Student: The target is a bacterial DUF192 domain-containing protein: MIITNSDRGTVLGEAIEVAVTAAQRVKGLLGRDCLADGQGLLFKGTSSLHTFFMQFPIDVVFMDKQGKVLKSARDVKPFKIVIAPFRSYYALELPVGSIDGSSTRVGDRVLFLEEDEPDSRIA

The starting nanobody, numbered sequentially along its chain, is: QVQLQESGGGLVQAGGSLRLSCAASGSIKRRDIITWYRQAPGKQREWVATMYGRRQLFYASSVEGRFTLSRDNAKNTVYLQMNSLKPEDTAVYYCNLIRRKTQYWGQGTQVTVSS

Predicted structure:
């Protein structure tokens, strides 16, 4: 999945994973030693986050269901809680520096670009 | 390197229609992100619409229902059909293409909507 900031004309990530199942949501980024540039994890229907037992810091972006940025938190260290704002629906975990690198601010519109399934009947 | 050329701008009365074209110098790839922006004098650039893949179209609330994106892959061209134009739509319209992490911009086309 590609996630963009349409108001800034920037890319937040081009290889974003989506945590859909309860198991994926519980696991999160546990067991990883980093996020590479362009990677991240998107949670749908989530509220607050914690970074307990994580091995690295992250940037966090909370958005409403329409993709409007409600809150951003930079350089969230392990063993922290990040409180989701009212009406939050999406939570996006990114490499540290992603918020500044994309110029993302509260109120910006974010787009969620899903990969099209290739319709190839030709080799 | 991708070069973008916008066309189809002009002067039109309120309630009228225009079709903007964004012609790319090469093939538009399936993972290209194509966006229309507009900028009125003295204002910041405003997002208008984004096309990604075959079916993903996104519109700013100010233009939804009035503007329609389409493409002609044979001509390497993306279109913005603008209907029910208002004076507030007066701006220079820019085509943007993102391929991987690189952005390409056109030079813009002027749209002027008279009351």
């Amino acid at each position: 999945m590609i996630i963009t900031n349409s108001d800034r004309g920037t890319v937040l990530g081009e290889a974003i994973e989506v945590a859909v199942t309860a198991a994926q949501r519980v696991k999160g980024l546990l067991g990883r030693d980093c996020l590479a540039d362009g990677q991240g994890l998107l949670f749908k229907g989530t509220s607050s986050l914690h970074t307990f037992f994580m091995q690295f810091p992250i940037d966090v972006v909370f958005m409403d269901k329409q993709g409007k940025v409600l809150k951003s938190a930079r350089d969230v260290k392990p063993f922290k809680i990040v409180i989701a704002p009212f009406r939050s629906y999406y939570a996006l975990e990114l490499p540290v520096g992603s918020i500044d690198g994309s110029s993302t601010r509260v109120g910006d519109r974010v787009l969620f670009l899903e990969e099209d399934e290739p319709d190839s009947r030709i080799a | 390197q991708v070069q973008l050329q916008e066309s189809g701008g002009g002067l039109v009365q309120a309630g009228g229609s225009l079709r903007l074209s964004c012609a790319a110098s090469g093939s538009i790839k399936r993972r290209d992100i194509i966006t229309w922006y507009r900028q009125a004098p003295g204002k910041q650039r405003e997002w208008v619409a984004t096309m990604y893949g075959r079916r993903q179209l996104f519109y700013a609330s100010s233009v939804e229902g009035r503007f329609t994106l389409s493409r002609d892959n044979a001509k390497n061209t993306v279109y913005l059909q603008m209907n029910s134009l208002k004076p507030e739509d007066t701006a220079v319209y820019y085509c943007n293409l993102i391929r991987r992490k690189t952005q390409y911009w056109g030079q813009g086309t002027q749209v002027t909507v008279s009351s």

Tutor: All the structures and outcomes here are computed predictions, and none comes from a laboratory measurement.

Student: What comes of editing the binder's Ile34 to Met and Ile98 to Leu?

Tutor: The pair is expected to help and becomes the best design so far. Position 34, in CDR1, has no lasting target contact either way, and position 98, in CDR3, rests against the target's Val11 both before and after. The binder's Lys101 even loses its packing and salt bridge with the target's Glu14, so the contacts don't explain the gain.

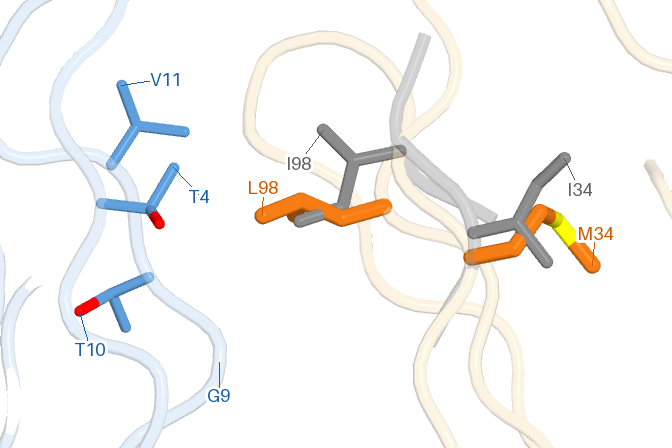
Ile98 to Leu and Ile34 to Met, with the target's Gly9, Thr10 and Val11; old side chains are gray, new ones orange and target residues blue. The close-ups each come from a single predicted structure, whose polar contacts are dashed; some don't hold up in repeat predictions, and the text doesn't count them.

Student: Building on that, what about Phe58 to Arg and Tyr59 to Gln in CDR2?

Tutor: Predicted affinity is much lower, so neither is kept. Phe58 lies against the target's Leu111 and Leu113. Arginine keeps Leu111 and hydrogen bonds to the target's Phe112 backbone, but lets go of Leu113. A charged side chain probably covers these leucines poorly, though Gln59 also gives up a faint contact with the target's Arg109.

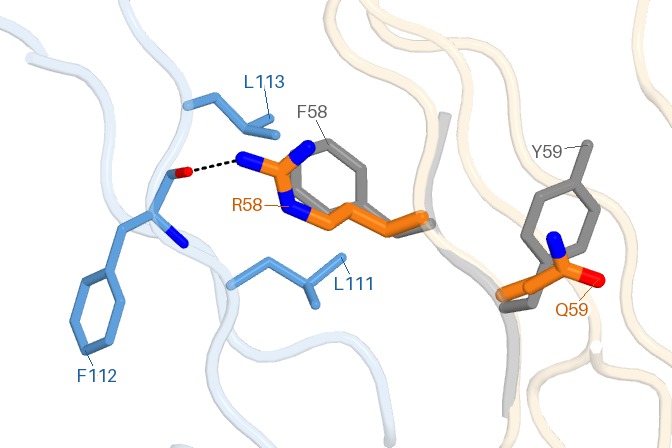
Phe58 to Arg and Tyr59 to Gln, with the target's Leu111, Phe112 and Leu113.

Student: And Tyr52 to Phe with Lys101 to Arg?

Tutor: That is a predicted gain, and both edits carry forward. In CDR2, Phe52 keeps the tyrosine's packing on the target's Ile2 and Leu113 and adds Glu115. In CDR3, Lys101 at this stage touches the target's Val11 and pairs with Asp37; arginine does both and also forms a salt bridge with Glu14. Its broad charged tip may suit two acids, but either edit could be responsible.

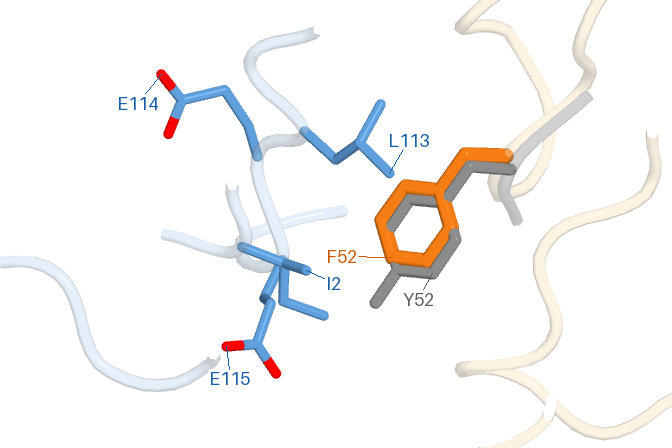
Tyr52 to Phe, with the target's Ile2, Leu113, Glu114 and Glu115.

Student: How does the next step, Gln56 to His and Arg100 to Tyr, fare?

Tutor: It is predicted to weaken binding and is dropped. His56, in CDR2, reproduces glutamine's packing and backbone hydrogen bond with the target's Glu114. In CDR3, Arg100 only grazes the target's Val11 and Glu14, while tyrosine packs against Glu14. The contacts show no clear cause, although removing a positive charge near an acid could matter.

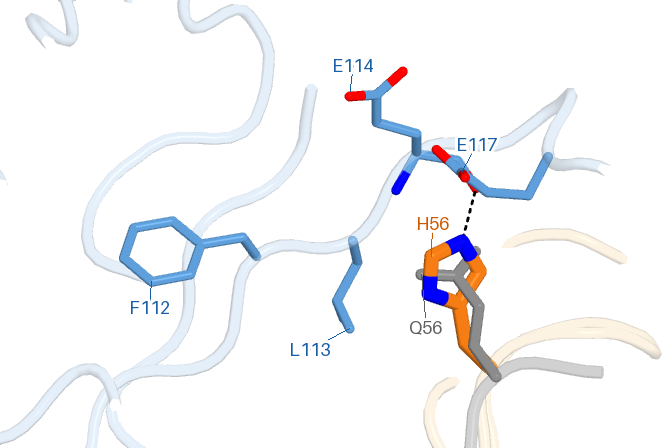
Gln56 to His, with the target's Phe112, Leu113 and Glu114.

Student: Suppose the edits are Arg30 to Asn, Arg31 to Ser and Arg100 to Lys?

Tutor: Together they are expected to hurt, and all three arginines stay. In CDR1, Arg31 forms a salt bridge with the target's Glu115 and Arg30 brushes it; neither replacement holds a contact. Lys100 just skims the target's Val11. Removing two positive charges beside an acidic loop is a plausible cause, but no edit is isolated.

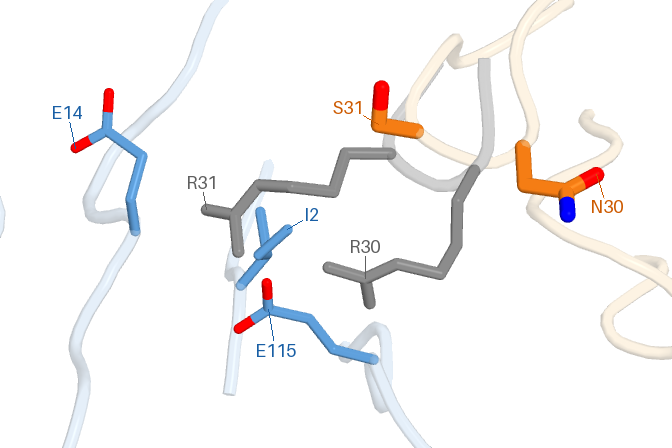
Arg30 to Asn and Arg31 to Ser, with the target's Glu14 and Glu115.

Student: What happens with Thr50 to Ala and Arg101 to Ile?

Tutor: A large predicted loss rules them out. Thr50, in CDR2, packs against the target's Leu111, which the shorter alanine hardly reaches. Ile101 loses the target's Val11 and both salt bridges, to Glu14 and Asp37. The binder's framework residue Tyr37 also loses its hydrogen bond to the target's Gly9 backbone. Two separate patches suffer, and both may contribute.

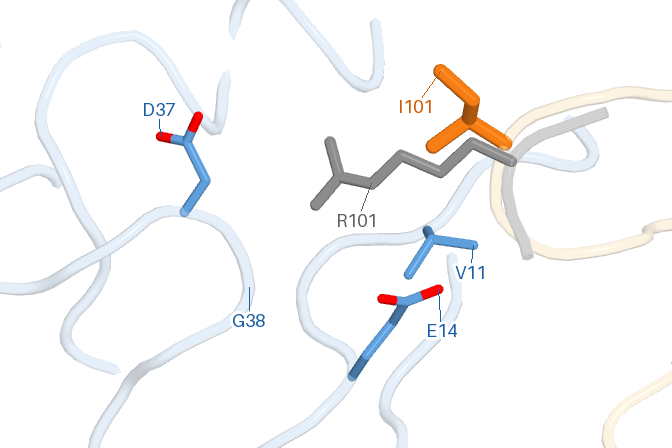
Arg101 to Ile, with the target's Val11, Glu14 and Asp37.

Student: What about Phe58 to Gly with Leu98 to Ile?

Tutor: Predicted affinity falls sharply, and the pair is discarded. No reliable bound arrangement emerges, so there are no new contacts to read. In the best design so far, Phe58 covers the target's Leu111 and Leu113, and Leu98 meets Thr10 and Val11. The starting design docks with Ile98, so stripping the side chain from position 58 is the likelier cause.

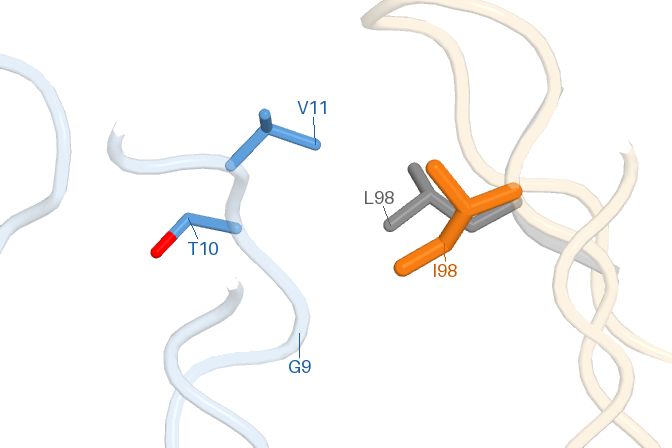
Leu98 to Ile, with the target's Gly9, Thr10 and Val11.

Student: How do Phe52 to Asp and Arg54 to Lys do?

Tutor: They are expected to hurt and are not kept. Asp52 retains the target's Leu113 and hydrogen bonds to the Glu114 backbone, but loses Ile2 and Glu115. Nearby in CDR2, Lys54 trades a faint touch on the target's Asp119 for a salt bridge with Glu114. The binder's Arg30 and Arg31 gain contacts, while its Tyr37 and Gln56 lose their hydrogen bonds to the target's backbone. I suspect the aspartate, which replaces a nonpolar ring with a negative charge among acids.

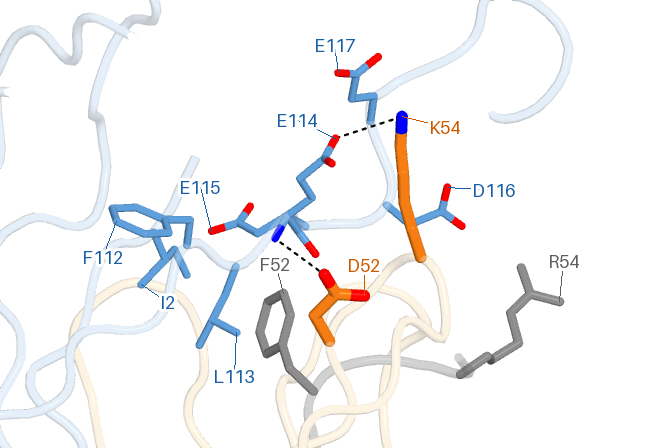
Phe52 to Asp and Arg54 to Lys, with the target's Ile2, Leu113, Glu114 and Glu115.

Student: And Phe52 to Leu together with Phe58 to Leu?

Tutor: Binding is predicted to weaken greatly, so both rings stay. Leu58 still meets the target's Leu111 and Leu113, and Leu52 keeps Leu113 and Glu115 but misses Ile2. The binder's Thr50 picks up Leu113, while its Tyr37 loses the bond to Gly9. Being hydrophobic seems insufficient; the reach and flat face of a ring may matter at one or both positions.

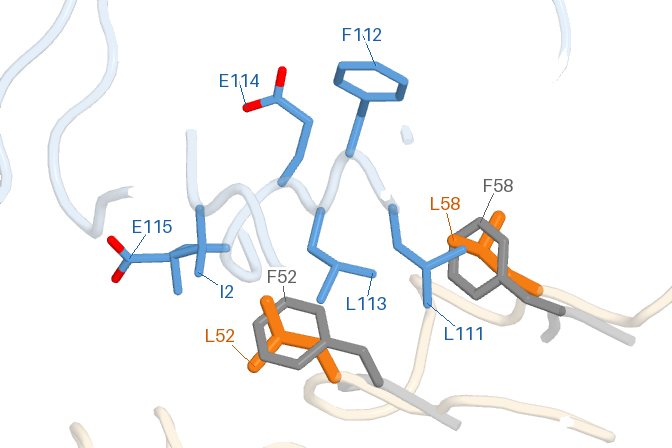
Phe52 to Leu and Phe58 to Leu, with the target's Ile2, Leu111 and Leu113.

Student: What do Ile33 to Val and Gln103 to Tyr bring?

Tutor: A predicted loss, leaving the best design so far unchanged. Val33, in CDR1, still touches the target's Leu113. In CDR3, Gln103 packs and hydrogen bonds at the target's Gly9, and tyrosine extends the backbone bonds to Thr10 and Val11. The binder's Tyr37 loses its own bond to Gly9, but the contacts otherwise look richer and don't account for the outcome.

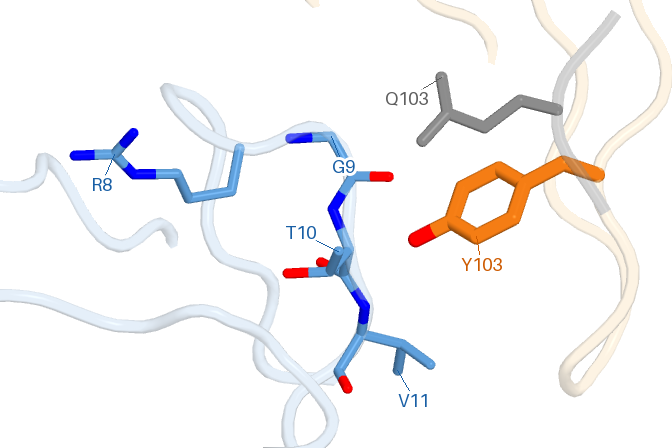
Gln103 to Tyr, with the target's Gly9, Thr10 and Val11.

Student: Where does Thr50 to Ile with Phe52 to Asp lead?

Tutor: To far lower predicted affinity, with no trustworthy docked structure, so both are dropped. Before the edits, Thr50 sits on the target's Leu111 and Phe52 on Ile2, Leu113 and Glu115. The earlier design with Asp52 still docked, which suggests that Ile50 adds trouble, perhaps by crowding, though that design also carried Lys54.

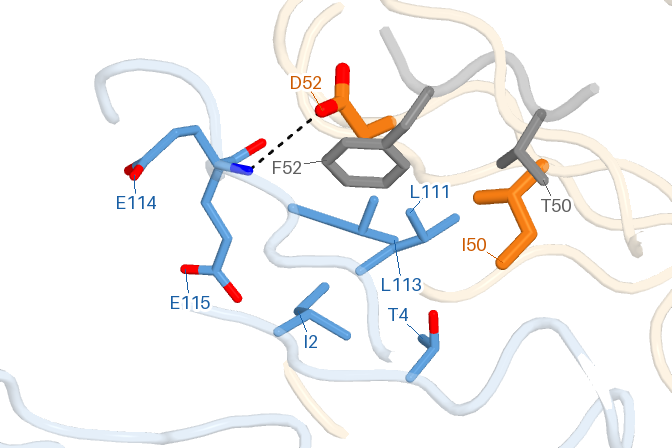
Phe52 to Asp and Thr50 to Ile, with the target's Ile2, Leu111 and Leu113.

Student: What about Thr50 to Met and Gly53 to Glu?

Tutor: These are expected to hurt badly and are set aside. Met50 keeps the target's Leu111 and reaches Ser6. Gly53, in CDR2, has no regular contact, whereas glutamate packs on the target's Asp116 and bonds to its backbone. That puts its negative charge close to both Glu115 and Asp116, so repulsion is a likely cost, although methionine's bulk may contribute.

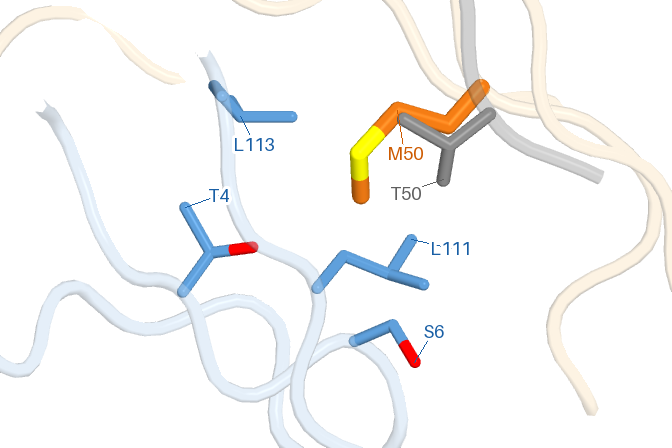
Thr50 to Met, with the target's Ser6, Leu111 and Leu113.

Student: How about Phe58 to Met, Leu98 to Tyr and Arg100 to Ile?

Tutor: The predicted loss is large, and none carries forward. Met58 keeps both target leucines, and Ile100 only brushes the target's Glu14. Tyr98 keeps the target's Val11, loses Thr10 and hydrogen bonds to Glu14, while the binder's Arg101 loses its salt bridge to that same acid. The binder's Tyr37 also loses its bonds to the target's Ser6 and Gly9. Tyr98 may disturb this network, and a few new CDR2 contacts apparently don't compensate.

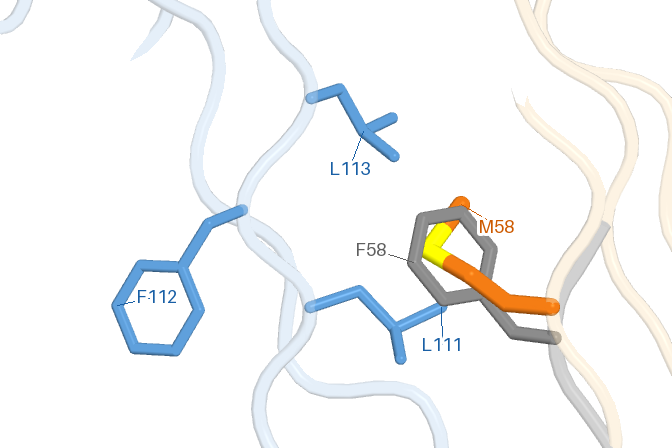
Phe58 to Met, with the target's Leu111, Phe112 and Leu113.

Student: And Phe52 to Trp with Gln56 to Tyr?

Tutor: Predicted affinity is far lower, so the pair is dropped. Trp52 keeps the target's Ile2 and Leu113, exchanging Glu115 for Glu114. Tyr56 preserves glutamine's contacts with Glu114 and adds Leu113. The contacts alone don't explain this; two bulkier side chains may crowd the same stretch of target.

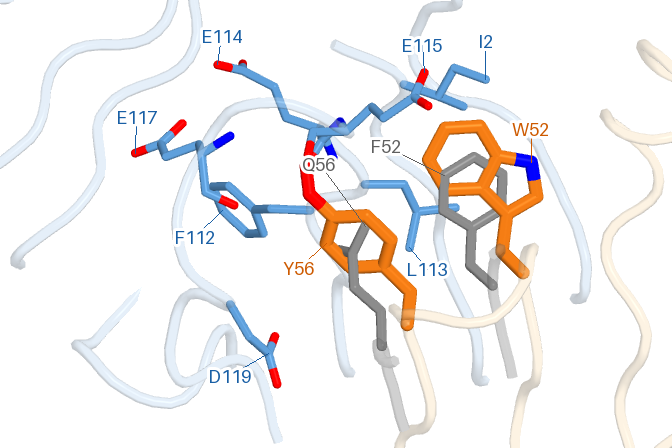
Phe52 to Trp and Gln56 to Tyr, with the target's Ile2, Leu113 and Glu114.

Student: What is the effect of Arg31 to Asn and Gly53 to Lys?

Tutor: Predicted binding is about the same, and the best design so far stands. Asn31 gives up the salt bridge with the target's Glu115, and the binder's Phe52 loses touch with that residue too. Lys53, however, packs against it and bonds to its backbone. One positive charge may be standing in for another.

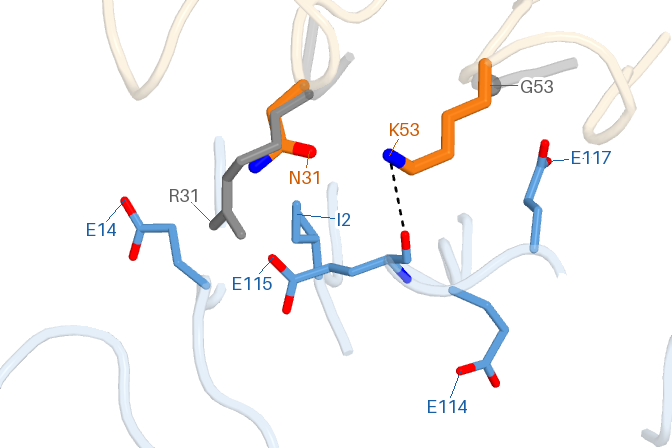
Arg31 to Asn and Gly53 to Lys, with the target's Glu114 and Glu115.

Student: What about Arg54 to Lys, Leu57 to Phe and Gln103 to Asn?

Tutor: This step is predicted to strengthen binding, and all three edits are kept. Lys54 replaces a marginal contact with the target's Asp119 with a hydrogen bond to Ser120. Position 57, in CDR2, makes no persistent target contact either way. Asn103 keeps the bond to the target's Gly9 backbone but loses the packing there, and the binder's Tyr37 loses its Gly9 bond. The Ser120 bond may help, but the credit can't be divided.

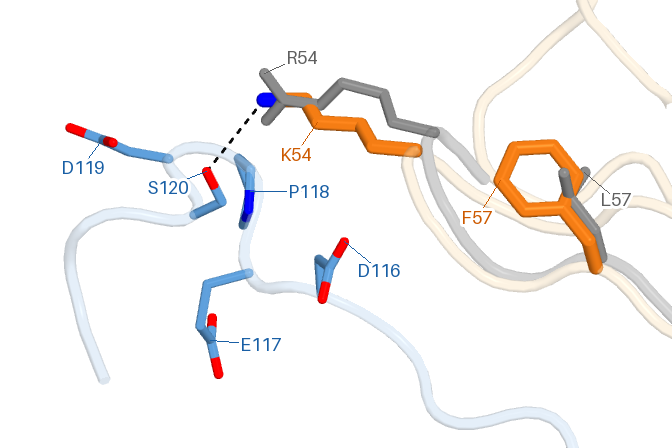
Arg54 to Lys and Leu57 to Phe, with the target's Asp119 and Ser120.

Student: Which design is best overall?

Tutor: That one, carrying Met34, Phe52, Lys54, Phe57, Leu98, Arg101 and Asn103. Its modelled interface is confident, and its predicted affinity is far higher than at the start. Its sequence is: QVQLQESGGGLVQAGGSLRLSCAASGSIKRRDIMTWYRQAPGKQREWVATMFGKRQFFYASSVEGRFTLSRDNAKNTVYLQMNSLKPEDTAVYYCNLLRRRTNYWGQGTQVTVSS

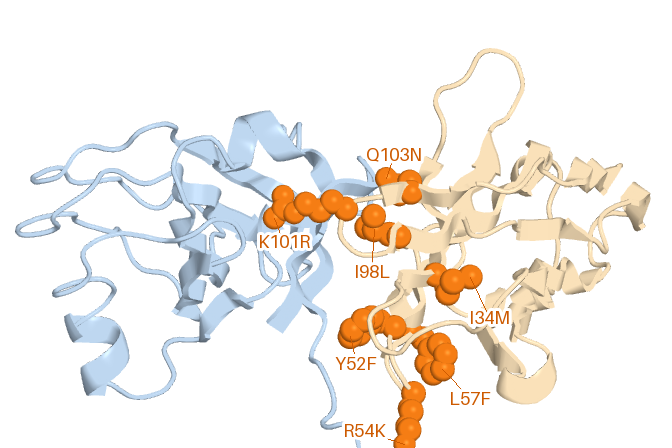
The final complex, with the target pale blue, the binder pale orange and side chains that differ from the start as orange spheres.

Student: So what does this target want from a binder?

Tutor: The predictions favor nonpolar cover for the target's Ile2, Leu111 and Leu113, centered on the binder's Phe52 and Phe58 and supported by Ile33, Trp47 and the modestly sized Thr50. The binder's Leu98 covers the target's Val11.

Around that core they favor positive charge: the binder's Arg101 between the target's Glu14 and Asp37, and Arg30 and Arg31 at Glu115. Polar side chains complete the interface, with the binder's Tyr37, Gln56 and Asn103 bonding to the target's backbone at Ser6, Glu114 and Gly9, and its Lys54 reaching Ser120.

They disfavor designs that replace either central phenylalanine, change Thr50, put acids at binder positions 52 or 53, or remove positive charge without replacing it. Since the edits come in groups, these preferences are inferences, and extra contacts alone don't ensure a predicted gain.